Nanobody changes against a Bacteroidota steroid delta-isomerase

The target is steroid delta-isomerase from Bacteroidota; both chains are numbered sequentially from their first residue.

Target sequence: MAQESIETIAEKLAQEQLDAYNNRDADAFILPYAENVKVFNFPDQLLYEGRDEMYGLYGRMFSRTPDLHCKLVNRIVLGNTVIDQEEVTIRKEEPPMRAIAIYKIIDGKIAEVYFIRED

Starting nanobody sequence: EVQLVESGGGLVQAGDSLRLSCTASGRLSSKYVVAWFRQAPGKEREFVSVIYLSNGDTDYADSVRGRFSISADSAKNTVYLQMNSLKPEDTAVYYCAVARKGYGLLPELVEIYTHWGQGTQVTVSS

Backbone model:
Amino acid sequence: MAQESIETIAEKLAQEQLDAYNNRDADAFILPYAENVKVFNFPDQLLYEGRDEMYGLYGRMFSRTPDLHCKLVNRIVLGNTVIDQEEVTIRKEEPPMRAIAIYKIIDGKIAEVYFIRED
Amino acid sequence: EVQLVESGGGLVQAGDSLRLSCTASGRLSSKYVVAWFRQAPGKEREFVSVIYLSNGDTDYADSVRGRFSISADSAKNTVYLQMNSLKPEDTAVYYCAVARKGYGLLPELVEIYTHWGQGTQVTVSS
């Protein structure tokens, strides 16, 4: 039997939510996240917490942004941490927003997210 | 630095309309989103509406959708909230706030807004 490494599990969860994001599928989007997930602006400004809160926020965002697409530019995986460098298209006619998302995996779920966004 | 001043609040009766204005001291360029929030006594600030200055897109809280309309006049550096069919539960202090558009994907989050006005009182009597 093959036992997945923590890094393989972490990257799989990060990829699953990214794929759901790019399909604007809120039901699929929340599945990799812990029920009590905490989401921050880096380093420590809490933005919201809870998978139920995430579902409402992202459901509304997905419905208002039909051109939404997040391009993964680069990914770093170290232990239970995944760092994604992203370019997010919100409108086709505008330049993408550049961002970093940091995911911490605890007990097989994404438990913490930290965002760095370009001014 | 952007400074925001709200105006247009007042005392009205149920069914009336009011228009709130939010005038900025600095230029409201396309890199900003502007939102209205409100806070009733004993309650937390709640999202009312947002306008994305880059493309004019708008969104609304469900409690006000169809009754309130947000708009912007870039020449006057002003964002408006037209409030129609007012109800007693709309009674609150109304605040305008700005954020950079990169943070505006989740406009309901109070924490993304860096500049806030002082607020204007709207009171709707039954």
């Amino acid at each position: 039997m093959a036992q997945e490494s923590i890094e393989t599990i972490a990257e799989k969860l990060a990829q699953e939510q990214l794929d759901a994001y790019n399909n604007r599928d809120a039901d699929a989007f929340i599945l990799p996240y812990a029920e009590n997930v905490k989401v921050f602006n880096f380093p420590d400004q809490l933005l919201y917490e809870g998978r139920d809160e995430m579902y409402g926020l992202y459901g509304r965002m997905f419905s208002r942004t039909p051109d939404l697409h997040c391009k993964l530019v680069n990914r770093i995986v170290l232990g239970n941490t995944v760092i994604d460098q992203e370019e997010v298209t919100i409108r086709k006619e505008e330049p993408p927003m550049r961002a970093i998302a940091i995911y911490k995996i605890i007990d097989g779920k994404i438990a913490e997210v930290y965002f760095i966004r370009e001014d | 630095e952007v400074q925001l001043v709200e105006s247009g609040g007042g005392l009205v009766q149920a069914g009336d309309s009011l228009r709130l204005s939010c005038t900025a001291s600095g230029r409201l360029s396309s890199k900003y989103v502007v939102a209205w929030f409100r806070q009733a006594p004993g309650k937390e600030r709640e999202f009312v509406s947002v306008i994305y200055l880059s493309n004019g897109d708008t969104d609304y809280a469900d409690s006000v959708r169809g009754r309130f309309s947000i708009s912007a006049d870039s020449a006057k550096n002003t964002v408006y909230l037209q409030m129609n069919s007012l109800k007693p539960e709309d009674t609150a202090v109304y605040y305008c706030a700005v954020a950079r558009k990169g943070y505006g994907l989740l406009p309901e989050l109070v924490e993304i807004y860096t500049h806030w006005g002082q607020g204007t009182q709207v009171t709707v009597s039954s």

Every structure and outcome here is computed, not measured, so experiments could rank these changes differently.

Trial 1. The change is Y103W, in CDR3 of the starting design, which is the first current lead. Y103 lies against R117, on a target strand. Looking at Y103W, the predicted binding verdict is neutral, and the lead keeps Y103. The modelled tryptophan still covers R117 and also reaches N41, while the binder's E111 gains contact with L47. The larger aromatic surface fits here, but the added contact brings no predicted gain.

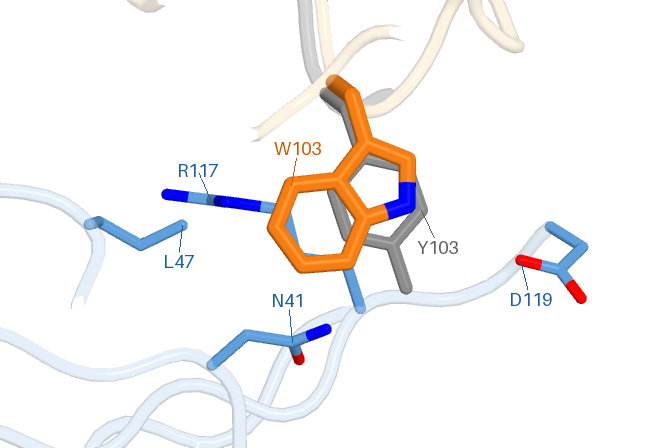
Close-up of Y103W with the old side chain in gray, the new one in orange and target residues N41, L47, R117 and D119 in blue. Throughout, dashed lines are the polar contacts of just the one model drawn; some don't hold up in repeat predictions, and the text doesn't count them.

Trial 2. The change is L109I, also in CDR3. L109 sits in a greasy patch formed by the target's Y48 and L57. Predicted binding to the target after L109I: unchanged, tentatively. The lead keeps L109. I109 holds both contacts and adds L47. Leucine and isoleucine are equally hydrophobic and similar in size, which probably explains the small effect.

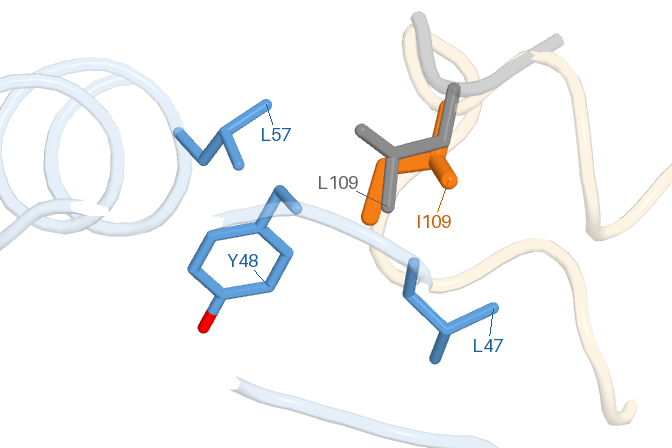
Close-up of L109I with target residues L47, Y48 and L57.

Trial 3. The change is E111Y, near the end of CDR3. The backbone of E111 hydrogen-bonds to Q45, on a target strand; its side chain makes no listed contact of its own. For the E111Y variant, the interface with the target is predicted to bind far worse, and the change is dropped. The model no longer places the binder reliably, so there are no new contacts to interpret. A bulky aromatic ring may simply not fit this close to the strand.

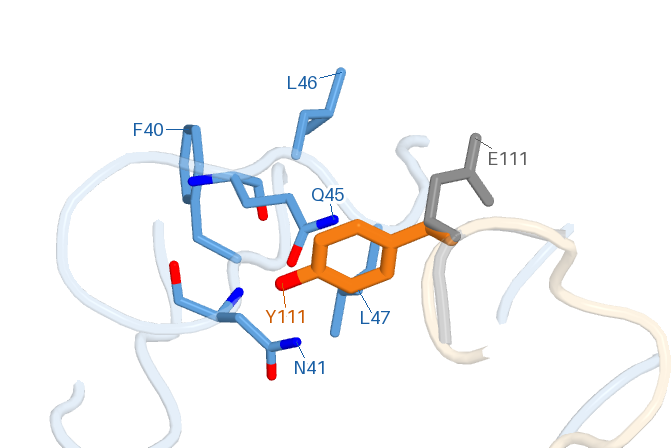
Close-up of E111Y, with the variant laid onto the earlier design's pose, and target residues F40, N41, Q45, L46 and L47.

Trial 4. The change is Y52F, in CDR2. Y52 hydrogen-bonds to R64, on a target helix. Comment attached to Y52F: it seems not to matter for predicted binding, and the lead keeps Y52. Phenylalanine has no hydroxyl, so the hydrogen bond goes and only a marginal contact with R64 remains. That bond probably contributes little, perhaps because other binder residues, E108 among them, also engage R64.

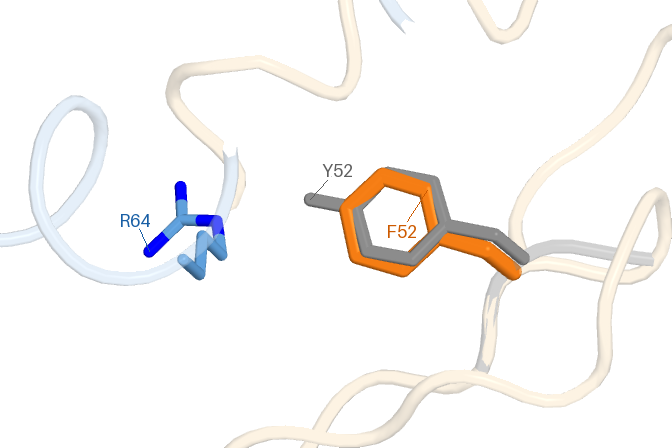
Close-up of Y52F with target residue R64.

Trial 5. The change is E111N, at the CDR3 position that carried tyrosine in trial 3. The lead still has E111, with its backbone hydrogen bond to Q45. My guess is that E111N strengthens binding, as the prediction ranks it better, and N111 is carried forward. The backbone bond to Q45 stays, the asparagine side chain rests against Q45 and hydrogen-bonds to the backbone of L46, and L109 gains contact with L47. A short, neutral, polar side chain seems suited to the exposed backbone of this strand.

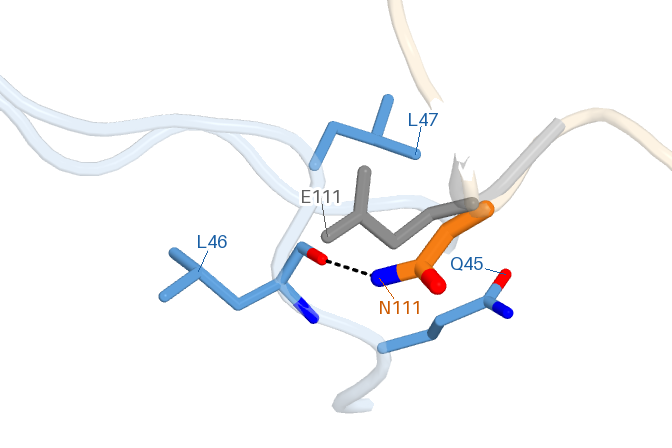
Close-up of E111N with target residues Q45, L46 and L47.

Trial 6. Two changes come together, Y103W and L109I, now alongside N111. In the current lead, Y103 touches R117 and hydrogen-bonds to D119, while L109 contacts L47, Y48 and L57. Looking at Y103W with L109I, the predicted binding verdict is favorable, and both are carried forward. W103 gives up the bond to D119 but covers N41, F115 and R117; I109 keeps all three of its contacts. The wider aromatic contact is a plausible source of the gain, but the pair was not separated on this background, and each change alone was neutral on the starting design.

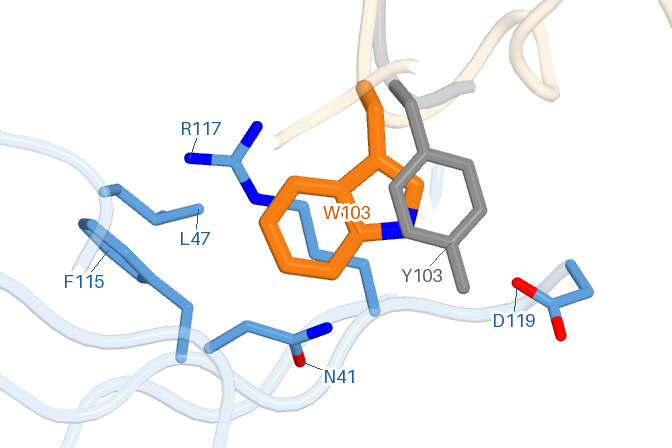
Close-up of Y103W with target residues N41, L47, F115, R117 and D119.

Trial 7. The change is I109V. In the lead, I109 fills the patch made by the target's L47, Y48 and L57. Predicted binding to the target after I109V: unchanged, tentatively. The lead keeps I109. Valine is one carbon smaller and loses the contact with Y48, yet it still covers L47 and L57. It remains hydrophobic, and that is probably enough.

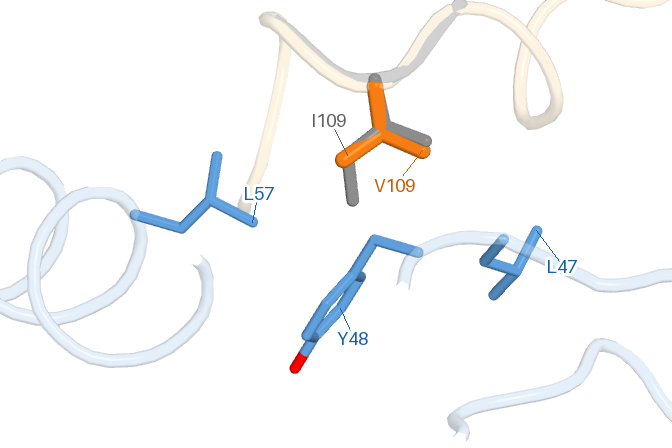
Close-up of I109V with target residues L47, Y48 and L57.

Trial 8. Two changes come together, Y52P in CDR2 and L106V in CDR3. Y52 has only marginal contact with R64 and R91, whereas L106 is buried against L57, Y58 and M61 on the target's helices. For the variant with Y52P and L106V, the interface with the target is predicted to bind worse, and neither change is kept. P52 has no lasting contact, and V106 reaches only M61. The lost hydrophobic contact at 106 may well matter, but the trial cannot divide the blame between the two positions.

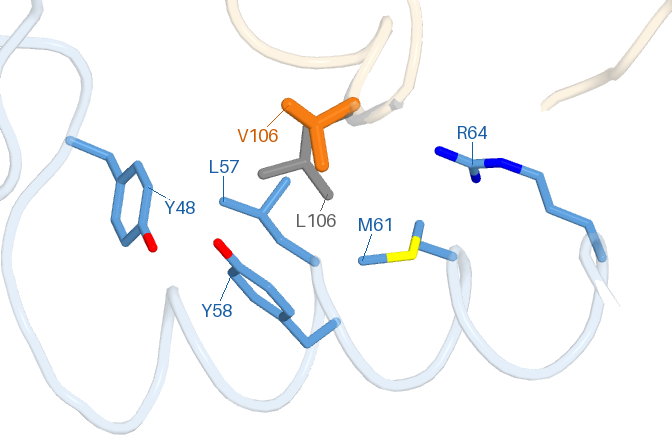
Close-up of L106V with target residues L57, Y58, M61, R64 and Y48.

Trial 9. The change is E108Y, in CDR3. E108 forms salt bridges with R60 and R64 on a target helix and also touches L57. Comment attached to E108Y: it seems to hurt binding badly, with a far worse predicted rank, and the lead keeps E108. Y108 still contacts L57 and R60 and hydrogen-bonds to R64, but neighboring P107 loses its contact with R64. Tyrosine carries no negative charge, so both salt bridges are gone, which is the likeliest reason for the drop.

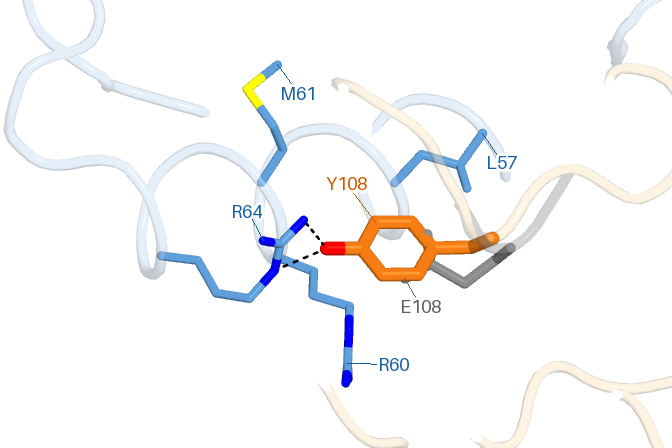
Close-up of E108Y with target residues L57, R60, M61 and R64.

Trial 10. The change is I109F. I109 again starts from its contacts with L47, Y48 and L57. My guess is that I109F weakens binding severely, since the prediction ranks it far worse, and it is not kept. The binder settles in a different modelled pose, where F109 meets L57, Y58 and M61 instead. Phenylalanine is hydrophobic too, so its greater bulk is the more likely problem.

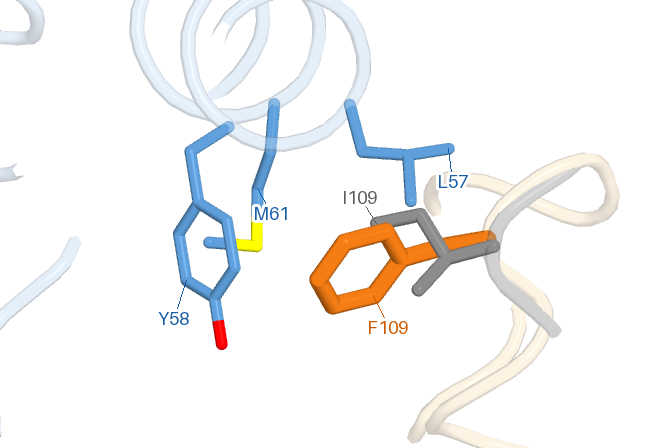
Close-up of I109F, with the old binder laid onto the new pose, and target residues L57, Y58 and M61.

Trial 11. The change is S54G, in CDR2. S54 hydrogen-bonds to E94, in a target loop. Looking at S54G, the predicted binding verdict is neutral, and the lead keeps S54. Glycine has no side chain, so the contact disappears. The serine's bond to E94 seems dispensable, perhaps because the binder's K101 also meets that acid.

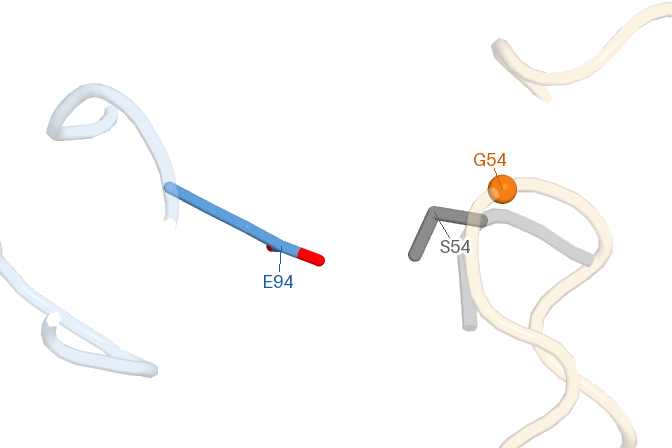
Close-up of S54G with target residue E94.

Trial 12. The change is D59N, in CDR2. D59 forms a salt bridge with R64. Predicted binding to the target after D59N: improved, tentatively. N59 is carried forward. The salt bridge is lost and N59 has only slight contact with R64, while the binder's N55 gains a hydrogen bond to E94. That new bond may help, but the contacts do not clearly explain why losing a salt bridge should come out ahead.

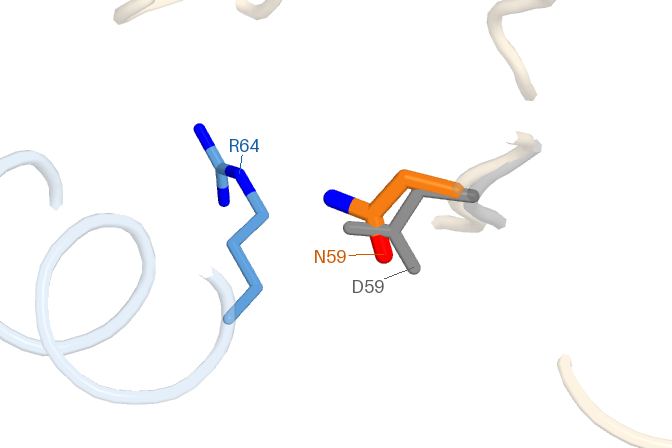
Close-up of D59N with target residue R64.

Trial 13. The change is K31R, in CDR1. K31 makes no lasting contact with the target. For the K31R variant, the interface with the target is predicted to bind no differently, and the lead keeps K31. R31 makes no lasting contact either, and the positive charge is unchanged, so a flat result is unsurprising.

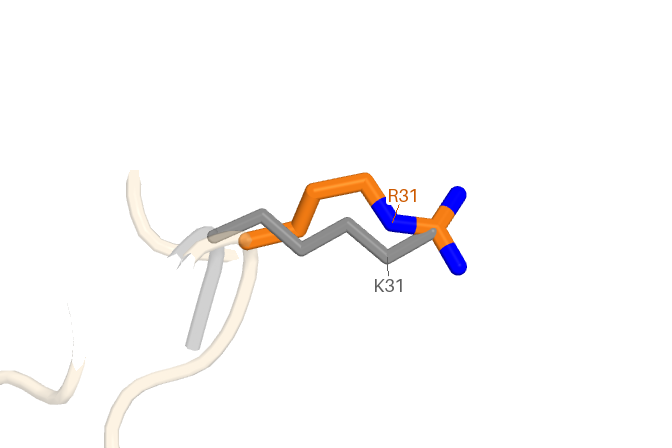
Close-up of K31R, with no target residue close enough to be drawn.

Trial 14. The change is R100K, at the start of the CDR3 contact region. R100 lies near D119, in a target loop, with only a weak contact. Comment attached to R100K: it seems not to matter for predicted binding, and the lead keeps R100. K100 has the same weak contact. Both side chains are long and positively charged, so either can sit near this acid.

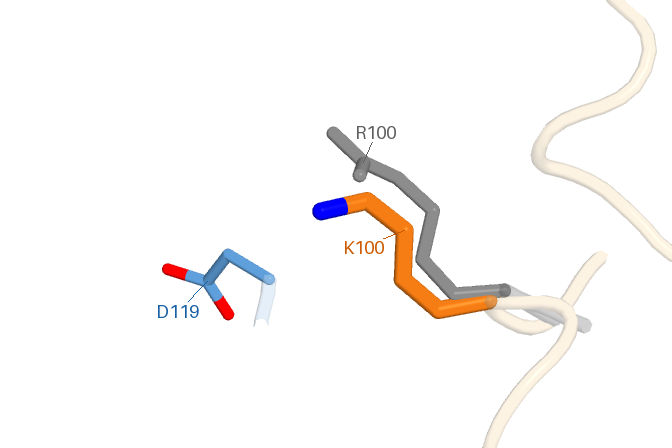
Close-up of R100K with target residue D119.

Trial 15. The change is I112L, next to N111 in CDR3. I112 only grazes L47. My guess is that I112L weakens binding, as the prediction ranks it worse, and the lead keeps I112. L112 makes fuller contact with L47, but the backbone hydrogen bond from the binder's G102 to R117 is lost. The reshaped side chain may disturb the loop, at a cost greater than the extra hydrophobic contact repays.

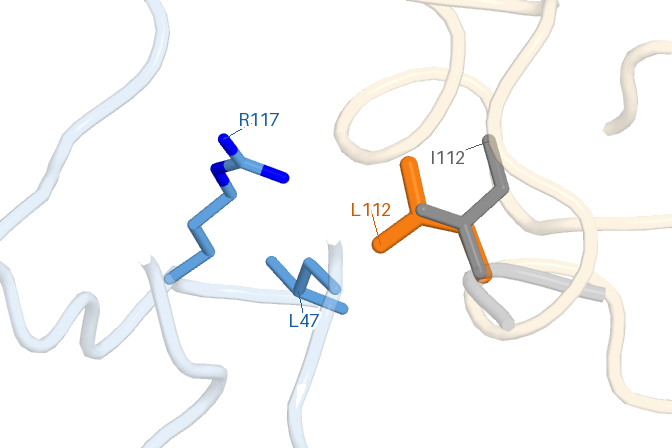
Close-up of I112L with target residues L47 and R117.

Trial 16. The change is D57R, in CDR2. D57 forms a salt bridge with R91, in a target loop. Looking at D57R, the predicted binding verdict is neutral, and the lead keeps D57. R57 lies against R91, a like charge, but forms a salt bridge with neighboring E93. The new attraction probably offsets the lost one and the added repulsion.

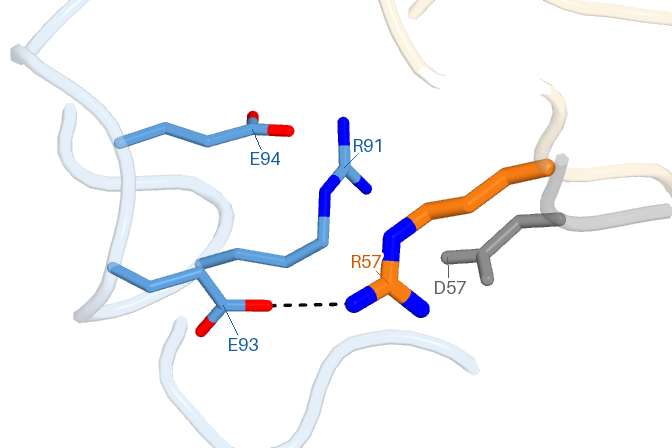
Close-up of D57R with target residues R91, E93 and E94.

Trial 17. The change is G102R, in CDR3. G102 has no side chain and contributes a backbone hydrogen bond to R117. Predicted binding to the target after G102R: improved, tentatively. R102 is carried forward. The backbone bond stays, and the new side chain covers R117, E118 and D119 and forms a salt bridge with D119; N111 also gains a hydrogen bond to the backbone of L47. A positive charge beside two acids is the likely benefit, apparently outweighing the nearness of R117.

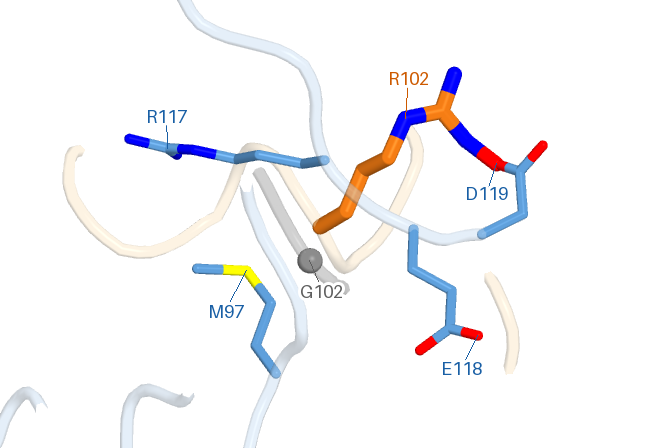
Close-up of G102R with target residues M97, R117, E118 and D119.

The overall best is the design from trial 17, carrying D59N, G102R, Y103W, L109I and E111N. It is predicted to rank far better than the starting design, with a confidently modelled interface.

Final nanobody sequence: EVQLVESGGGLVQAGDSLRLSCTASGRLSSKYVVAWFRQAPGKEREFVSVIYLSNGDTNYADSVRGRFSISADSAKNTVYLQMNSLKPEDTAVYYCAVARKRWGLLPEIVNIYTHWGQGTQVTVSS

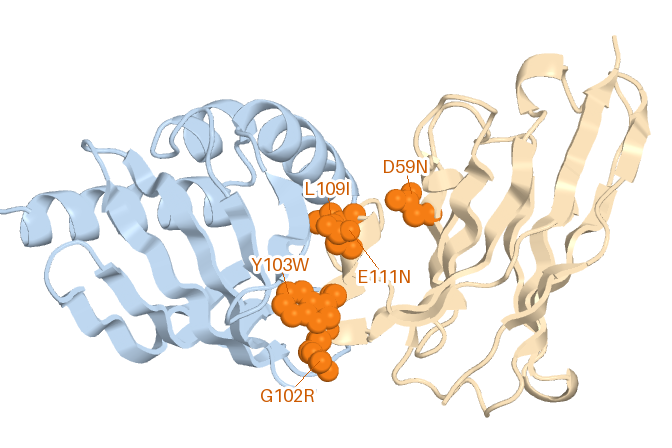
The whole final complex, with the target in pale blue, the binder in pale orange and the side chains that differ from the start as orange spheres.

What this target wants, as far as the predictions go, is a CDR3 that combines a hydrophobic center with well-placed charge. At 109, a medium-sized aliphatic side chain suits the patch of L47, Y48 and L57: leucine, isoleucine and valine are all tolerated, whereas phenylalanine shifts the pose. L106 covers L57, Y58 and M61, and keeping leucine there looks prudent, though its shortening was tried only together with Y52P. Position 108 favors a negative charge facing R60 and R64; tyrosine's polarity is no substitute.

At 111, beside the strand backbone of Q45, L46 and L47, the predictions favor a small polar asparagine over glutamate, and strongly disfavor tyrosine. Next door, I112 is better left alone. At 102, arginine suits the acidic E118 and D119, and a positive charge at 100 fits the same corner. Tryptophan at 103 covers N41, F115 and R117, but its own share of the gain remains unproven.

CDR2 is more forgiving. The polar contacts of Y52 and S54 can each be lost without a predicted penalty, and position 57 accepts either charge because R91 and E93 lie side by side. Asparagine is favored over aspartate at 59, for reasons the contacts leave open. The main things to avoid are bulky rings at 109 and 111 and the loss of negative charge at 108.